# Mutations in an antibody Fv against a bacterial nucleotidyl transferase domain protein

The target was a bacterial polymerase nucleotidyl transferase domain-containing protein.

Target sequence: MKTTQTLILEYLSDKKSEFGQKYYINKFGLFGSFARNEQTKNSDIDIIYILEKGKKITYFELFELEKILEKRFNRKIELINFKYLNPIIKYKSLKDIIYV

Starting Fv, numbered sequentially along each chain: VH: DVQLQESGPSLVKPSQTLSLTCSVTGDYISNKLWSWIRKFPGNRLEYMGYVMASGDTDYNPSLKSRISITRDTSKNQYYLDLNSVTTEDTATYYCANINRGYWGQGTLVTVSA VL: DIVLTQSPATLSVTPGNSVSLSCRASQSIEDFLHWYQQKSHESPRLLIKYANMLESGIPSRFRGRGRGTRFRLSINSVETEDFGMYFCQQVYGNPSTFGGGTKLEIK

All structures and outcomes here were predicted by a structural model and, although plausible, have not been checked by experiment.

## Trial 1: heavy Lys32→Arg and Leu33→Phe

Heavy Lys32 lay against target Glu78 in a salt bridge, and heavy Leu33 rested on target Tyr59. Predicted affinity was essentially unchanged, and the starting design remained the parent, the best design so far. Arg32 kept the bridge and Phe33 still met Tyr59, so the larger side chains apparently did much the same jobs.

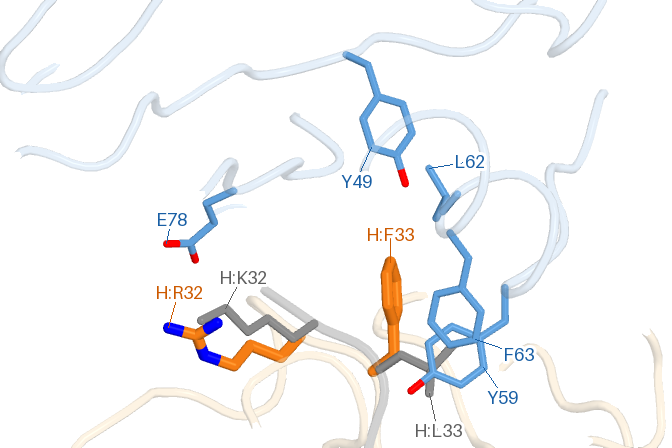
Heavy Lys32→Arg and Leu33→Phe near target Glu78 and Tyr59, with old side chains gray, new ones orange and target residues blue. Each close-up shows one of several predicted models, with close polar atoms joined by dashes; the description keeps to bonds found in a majority of the models.

## Trial 2: heavy Ala53→Arg and light Tyr50→His

Heavy Ala53 touched target Tyr84. Light Tyr50, in CDR-L2, lay against Lys67 on a target helix and hydrogen bonded to Glu66 and, through a backbone contact, Lys71. Predicted affinity decreased sharply, and the Fv could not be placed reliably. Histidine may have lacked tyrosine's reach, or arginine may have crowded Tyr84.

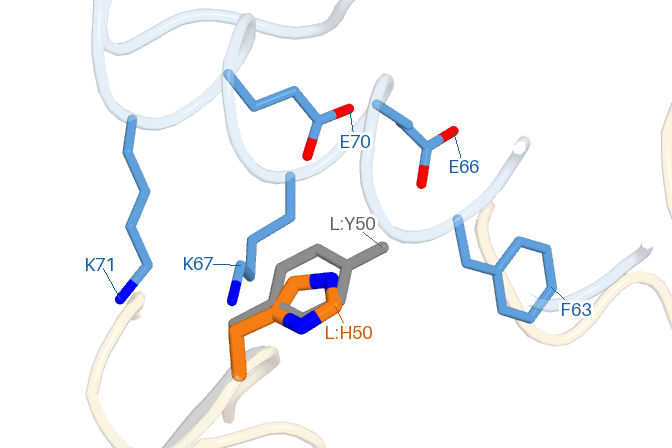
Light Tyr50→His, laid onto the parent's pose, near target Glu66, Lys67 and Lys71.

## Trial 3: heavy Met52→Tyr and light Phe32→Leu

Heavy Met52 grazed target Ile57 and Leu62, while light Phe32 sat against target Phe60, Glu64 and Lys67. The pair caused a large decrease in predicted affinity. No dependable complex emerged to show whether the added heavy-chain ring or the lost light-chain ring was responsible.

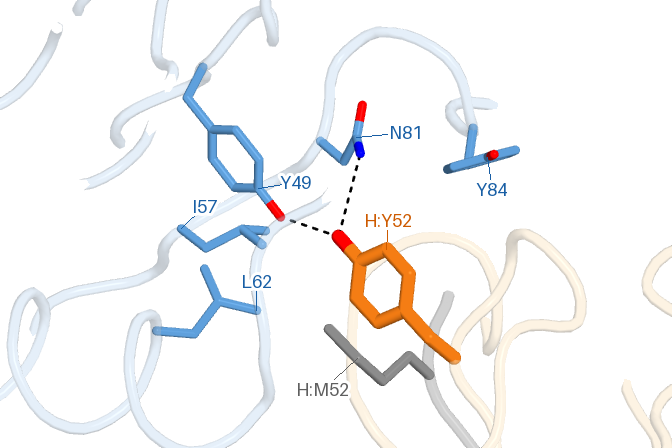
Heavy Met52→Tyr near target Ile57, Leu62 and Tyr84.

## Trial 4: heavy Asp56→His

Heavy Asp56, in CDR-H2, formed a salt bridge with Lys56 in a target loop. Predicted affinity decreased steeply, and the binding position became uncertain. The mutation removed a negative charge but also introduced a bulkier ring, which may have fitted poorly here, so it did not prove that the bridge was needed.

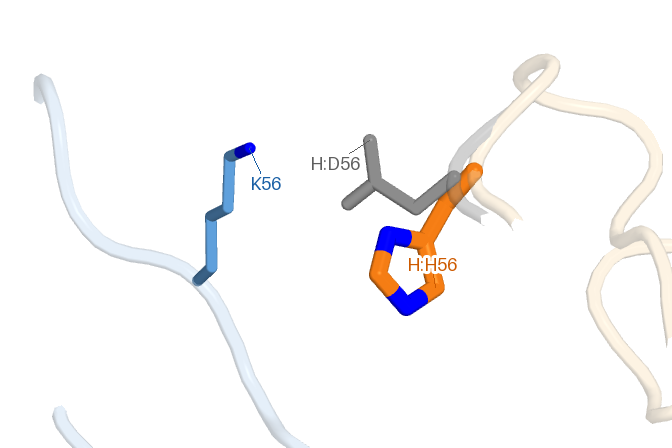
Heavy Asp56→His, laid onto the parent's pose, beside target Lys56.

## Trial 5: heavy Lys32→Asp and light Tyr50→Lys

Heavy Lys32 paired with target Glu78, and light Tyr50 contacted target Glu66, Lys67 and Lys71. A large decrease in predicted affinity followed, with no trustworthy placement of the Fv. Aspartate would be expected to repel Glu78, and lysine lacks tyrosine's flat ring; either could have contributed.

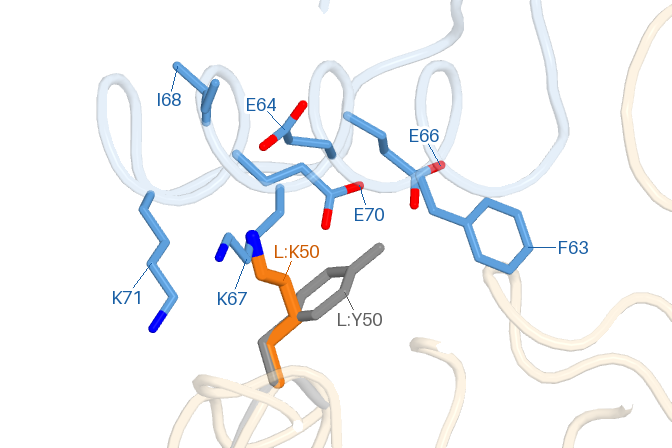
Light Tyr50→Lys, laid onto the parent's pose, near target Glu66, Lys67 and Lys71.

## Trial 6: light Tyr92→Lys

Light Tyr92, in CDR-L3, leaned on target Phe60. Predicted affinity increased, and this variant became the parent.

Lys92 only brushed Phe60, which now met light Asn94 and no longer light Phe32. Heavy Tyr50 also gained a hydrogen bond to the backbone of target Tyr59. Similar shifts had brought no benefit in trial 1, so the contacts did not fully explain the gain, but a ring at light 92 appeared dispensable.

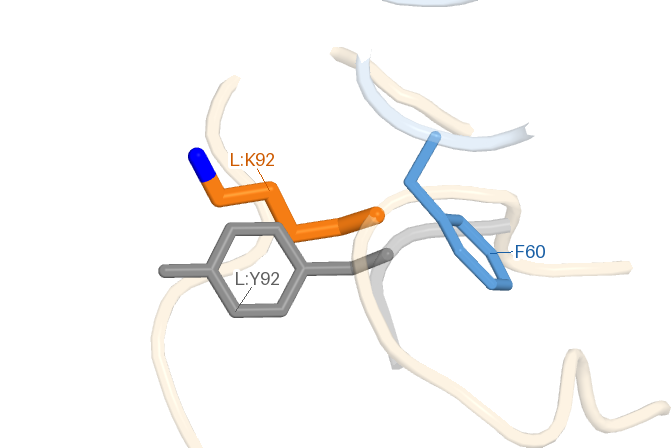
Light Tyr92→Lys beside target Phe60.

## Trial 7: heavy Ile98→Val and light Tyr50→Lys

Heavy Ile98, in CDR-H3, pressed against target Phe63. Light Tyr50 held its earlier contacts and now also hydrogen bonded to the Phe63 backbone. Predicted affinity decreased greatly, and the model found no convincing complex. The lysine shared with trial 5 was the likelier cause, although the shorter valine could have covered Phe63 less well.

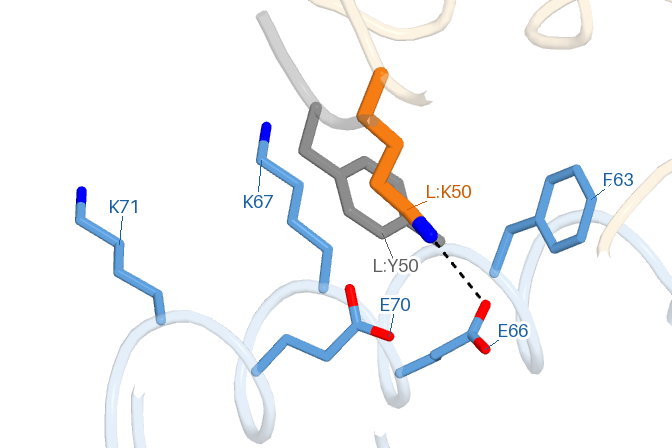
Light Tyr50→Lys near target Phe63, Glu66 and Lys67.

## Trial 8: heavy Leu33→Asn and Ala53→Asp

Heavy Leu33 lay among target Tyr59, Leu62 and Phe63, and heavy Ala53 touched target Tyr84. Together the mutations increased predicted affinity, and both were carried forward.

Asn33 retained only Tyr59, and Asp53 stayed against Tyr84. Heavy Met52 and Asn99 closed in on Tyr59, the latter with a hydrogen bond, while heavy Tyr47 lost its contact there and heavy Tyr50 its hydrogen bond. A smaller, polar residue at heavy 33 may have let Tyr59 settle differently, but neither mutation was tested alone.

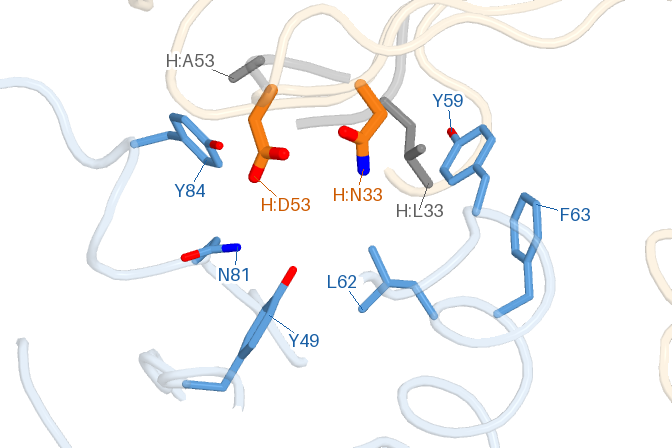
Heavy Leu33→Asn and Ala53→Asp near target Tyr59, Leu62, Phe63 and Tyr84.

## Trial 9: heavy Ser30→Arg and Met52→Arg

Heavy Ser30 skimmed target Tyr84 and Asn86, and heavy Met52 rested against target Tyr59. Predicted affinity decreased sharply. Arg30 reached Asn86, and Arg52 hydrogen bonded to the backbone of target Ile57, but neither Arg52 nor heavy Asn99 now held Tyr59. The new contacts probably could not make up for that looser grip.

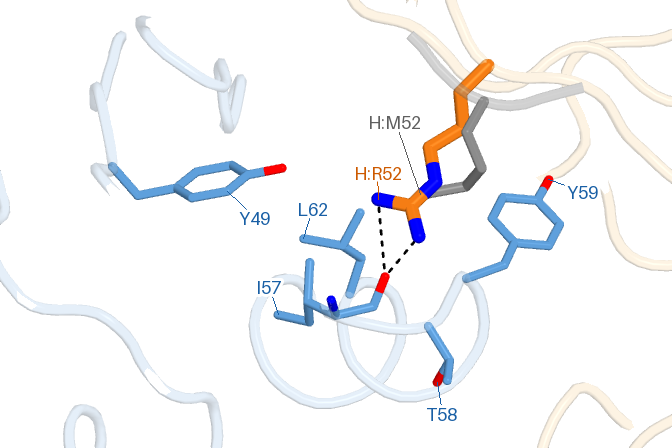
Heavy Met52→Arg near target Ile57 and Tyr59.

## Trial 10: light Asp31→Leu and Tyr50→Asp

Light Asp31 formed salt bridges with target Lys67 and Lys71, on the helix that light Tyr50 also held. The result was a large decrease in predicted affinity.

Leu31 made no lasting contact, and Asp50 bridged to Lys67 but sat near the like charge of target Glu70. The Fv shifted, and heavy Tyr28 left target Asn86 and Ile89. The new bridge seemed a poor exchange for the original bridges and the tyrosine's hydrogen bonds.

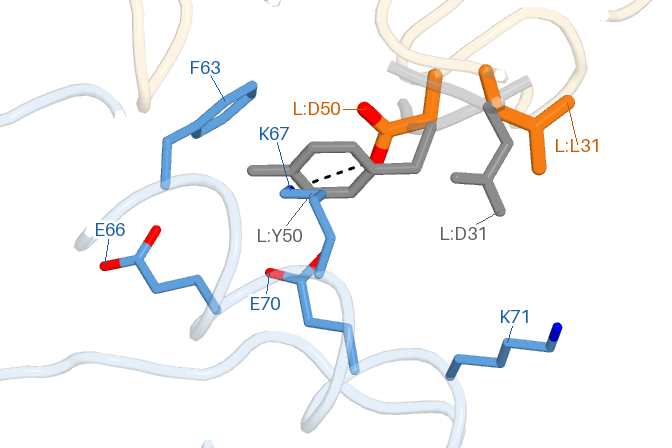
Light Asp31→Leu and Tyr50→Asp near target Lys67, Glu70 and Lys71.

## Trial 11: heavy Asn31→Ser and Asn99→Gln

Heavy Asn31 hydrogen bonded to the backbone of target Asn86. Heavy Asn99 touched target Phe63 and hydrogen bonded to Tyr59 and Glu66. Predicted affinity increased, and both mutations entered the parent.

Ser31 bonded to the backbones of both target Tyr84 and Asn86. Gln99 lay against Phe63 and Glu66 without the former hydrogen bonds, and Tyr59 bonded instead to heavy Ser35 and Tyr47. The gain could have come from serine's fit against the loop, the new partners for Tyr59, or both.

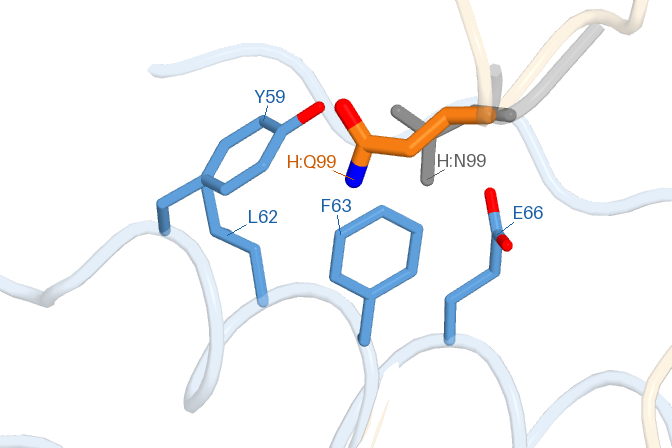
Heavy Asn99→Gln near target Tyr59, Phe63 and Glu66.

## Trial 12: light Tyr50→Arg

Light Tyr50 lay across target Glu66 and Lys67, within a hydrogen-bond network spanning Phe63 to Lys71. This mutation alone decreased predicted affinity greatly and left the Fv without a reliable position. Arginine could in principle pair with nearby glutamates, but like the earlier replacements it probably could not mimic a rigid ring tipped with a hydroxyl.

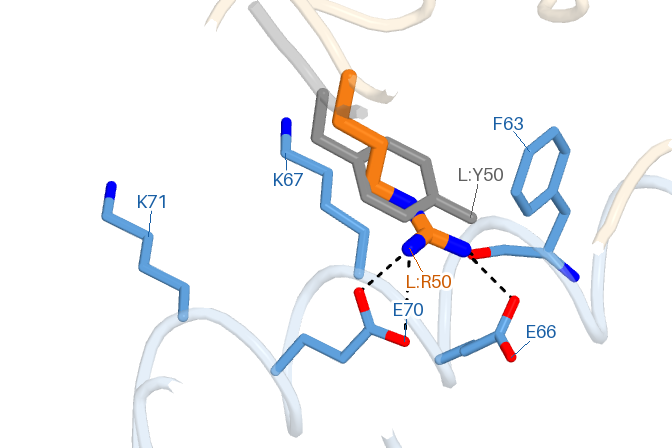
Light Tyr50→Arg near target Glu66, Lys67, Glu70 and Lys71.

## Trial 13: heavy Tyr50→Leu and light Asn94→Ser

Heavy Tyr50 flanked target Tyr59, and light Asn94 touched target Phe60. Predicted affinity decreased. Both replacements kept those partners, but heavy Ser31 lost its hydrogen bonds to the target backbone. Exchanging a flat ring for a branched side chain may have altered how the heavy chain sat, although that mutation was not isolated.

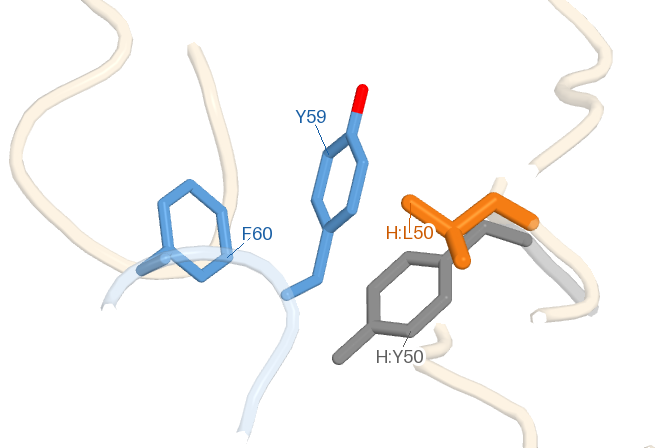
Heavy Tyr50→Leu beside target Tyr59 and Phe60.

## Trial 14: heavy Tyr28→Arg and light Tyr50→Gln

Heavy Tyr28 covered target Asn86 and Ile89, while light Tyr50 held the helix around target Glu66. Replacing both brought a steep decrease in predicted affinity. Arg28 found no stable partner, Gln50 kept only target Lys67, and heavy Ser31 lost its backbone bonds. Both flexible side chains seemed poor substitutes for rings, though trial 12 suggested that losing light Tyr50 could suffice.

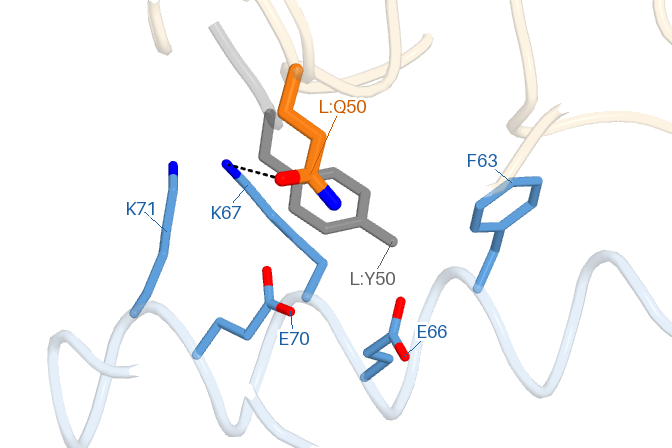
Light Tyr50→Gln near target Phe63, Glu66 and Lys67.

## Trial 15: heavy Asn33→Val and Arg100→Lys

Heavy Asn33 touched target Tyr59. Heavy Arg100 formed a salt bridge with target Asp44 and, despite their like charges, a backbone hydrogen bond with target Lys76. Predicted affinity decreased with this pair.

Val33 still met Tyr59, whereas Lys100 gave up arginine's partners for target Glu78. Charge alone may not have replaced arginine's reach and forked tip, or heavy 33 may have preferred a polar residue.

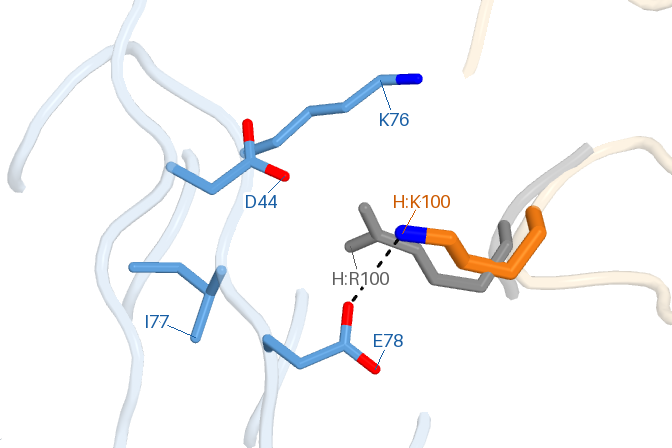
Heavy Arg100→Lys near target Asp44, Lys76 and Glu78.

## Trial 16: light Phe32→Tyr

Light Phe32, in CDR-L1, lay against target Phe63, Glu64 and Lys67. Predicted affinity held about level, so the parent was retained. Tyr32 kept Glu64 and Lys67 but not Phe63, and light Glu30 lost a salt bridge to Lys67. The ring apparently did most of the work, with no net benefit from the hydroxyl.

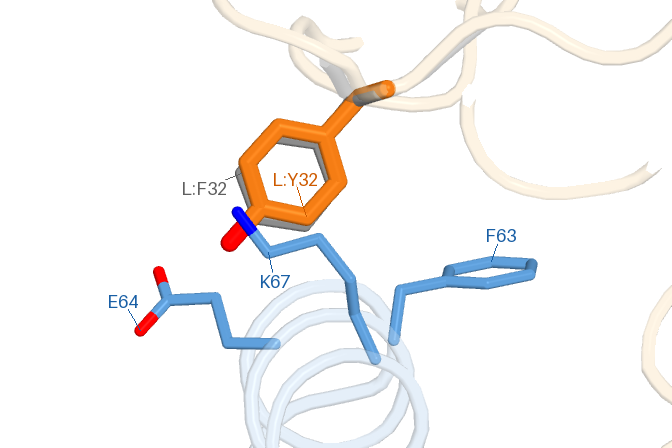
Light Phe32→Tyr near target Phe63, Glu64 and Lys67.

## Trial 17: heavy Asp56→Ser and light Asn94→Ser

Heavy Asp56 bridged to target Lys56, and light Asn94 contacted target Phe60. There was little change in predicted affinity, and neither mutation was kept. Ser56 hardly reached Lys56, while Ser94 stayed on Phe60. The bridge thus looked expendable, pointing to histidine itself as the problem in trial 4. Tolerance of Ser94 likewise implicated heavy Leu50 in trial 13.

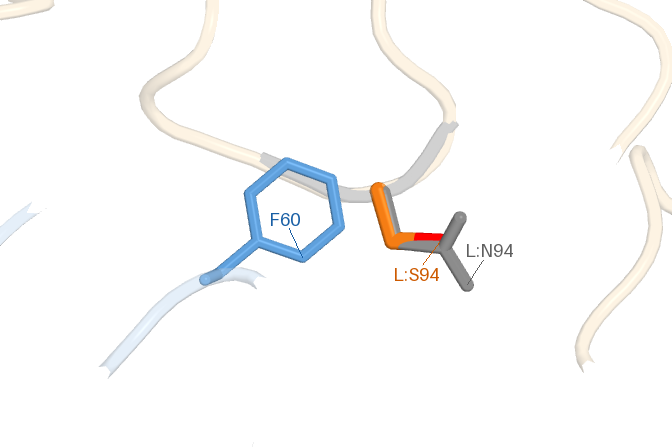
Light Asn94→Ser beside target Phe60.

## Trial 18: heavy Ser31→Tyr and light Asp31→Gln

Heavy Ser31 hydrogen bonded to the backbones of target Tyr84 and Asn86, and light Asp31 paired with target Lys67 and Lys71. Predicted affinity decreased.

Heavy Tyr31 spread over target Ile80, Tyr84, Leu85, Asn86 and Ile89 without serine's bonds, and light Gln31 merely touched Lys71. Heavy Ser35 and Tyr47 also lost their bonds to target Tyr59. Broader contact probably did not repay the lost polar interactions.

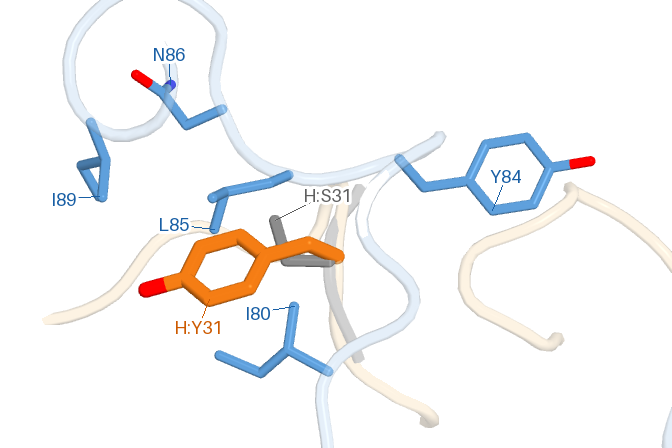
Heavy Ser31→Tyr near target Ile80, Tyr84, Leu85, Asn86 and Ile89.

## The final design and what the predictions favored

The best design came from trial 11 and carried heavy Asn31→Ser, Leu33→Asn, Ala53→Asp and Asn99→Gln, plus light Tyr92→Lys. Its predicted affinity was far higher than the starting design's, and its interface was modelled with confidence.

Final sequences: VH: DVQLQESGPSLVKPSQTLSLTCSVTGDYISSKNWSWIRKFPGNRLEYMGYVMDSGDTDYNPSLKSRISITRDTSKNQYYLDLNSVTTEDTATYYCANIQRGYWGQGTLVTVSA VL: DIVLTQSPATLSVTPGNSVSLSCRASQSIEDFLHWYQQKSHESPRLLIKYANMLESGIPSRFRGRGRGTRFRLSINSVETEDFGMYFCQQVKGNPSTFGGGTKLEIK

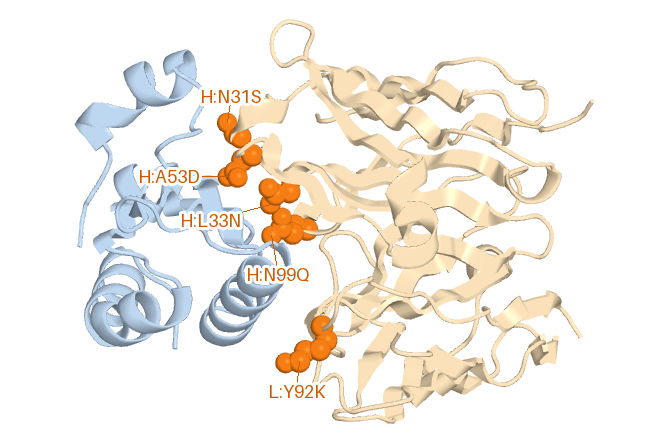
The final complex, with the target pale blue, the binder pale orange and side chains that differ from the start as orange spheres.

The clearest predicted preference was for tyrosine at light 50, against the target helix from Phe63 to Lys71. Every variant with His, Lys, Asp, Arg or Gln there fared far worse, although only Arg was tested alone. Nearby, the predictions favored an aromatic ring at light 32 and an acid at light 31 facing target Lys67 and Lys71.

Around target Tyr59 and Phe63, they favored heavy Tyr50, Met52 and Ile98 for nonpolar contact, alongside polar Asn33 and Gln99. Toward target Tyr84 to Ile89, the best arrangement had a small hydrogen-bonding residue at heavy 31, a ring at heavy 28 and aspartate at heavy 53. A basic residue at heavy 32 suited target Glu78, and arginine at heavy 100 suited target Asp44. Most of these preferences rested on paired mutations and were less certain.

Light 92 did better with lysine than tyrosine, and light 94 and heavy 56 accepted serine. The predictions argued against histidine at heavy 56, against bulky replacements at heavy 52 and 53, and against trading well-placed hydrogen bonds for more contact surface or a new salt bridge.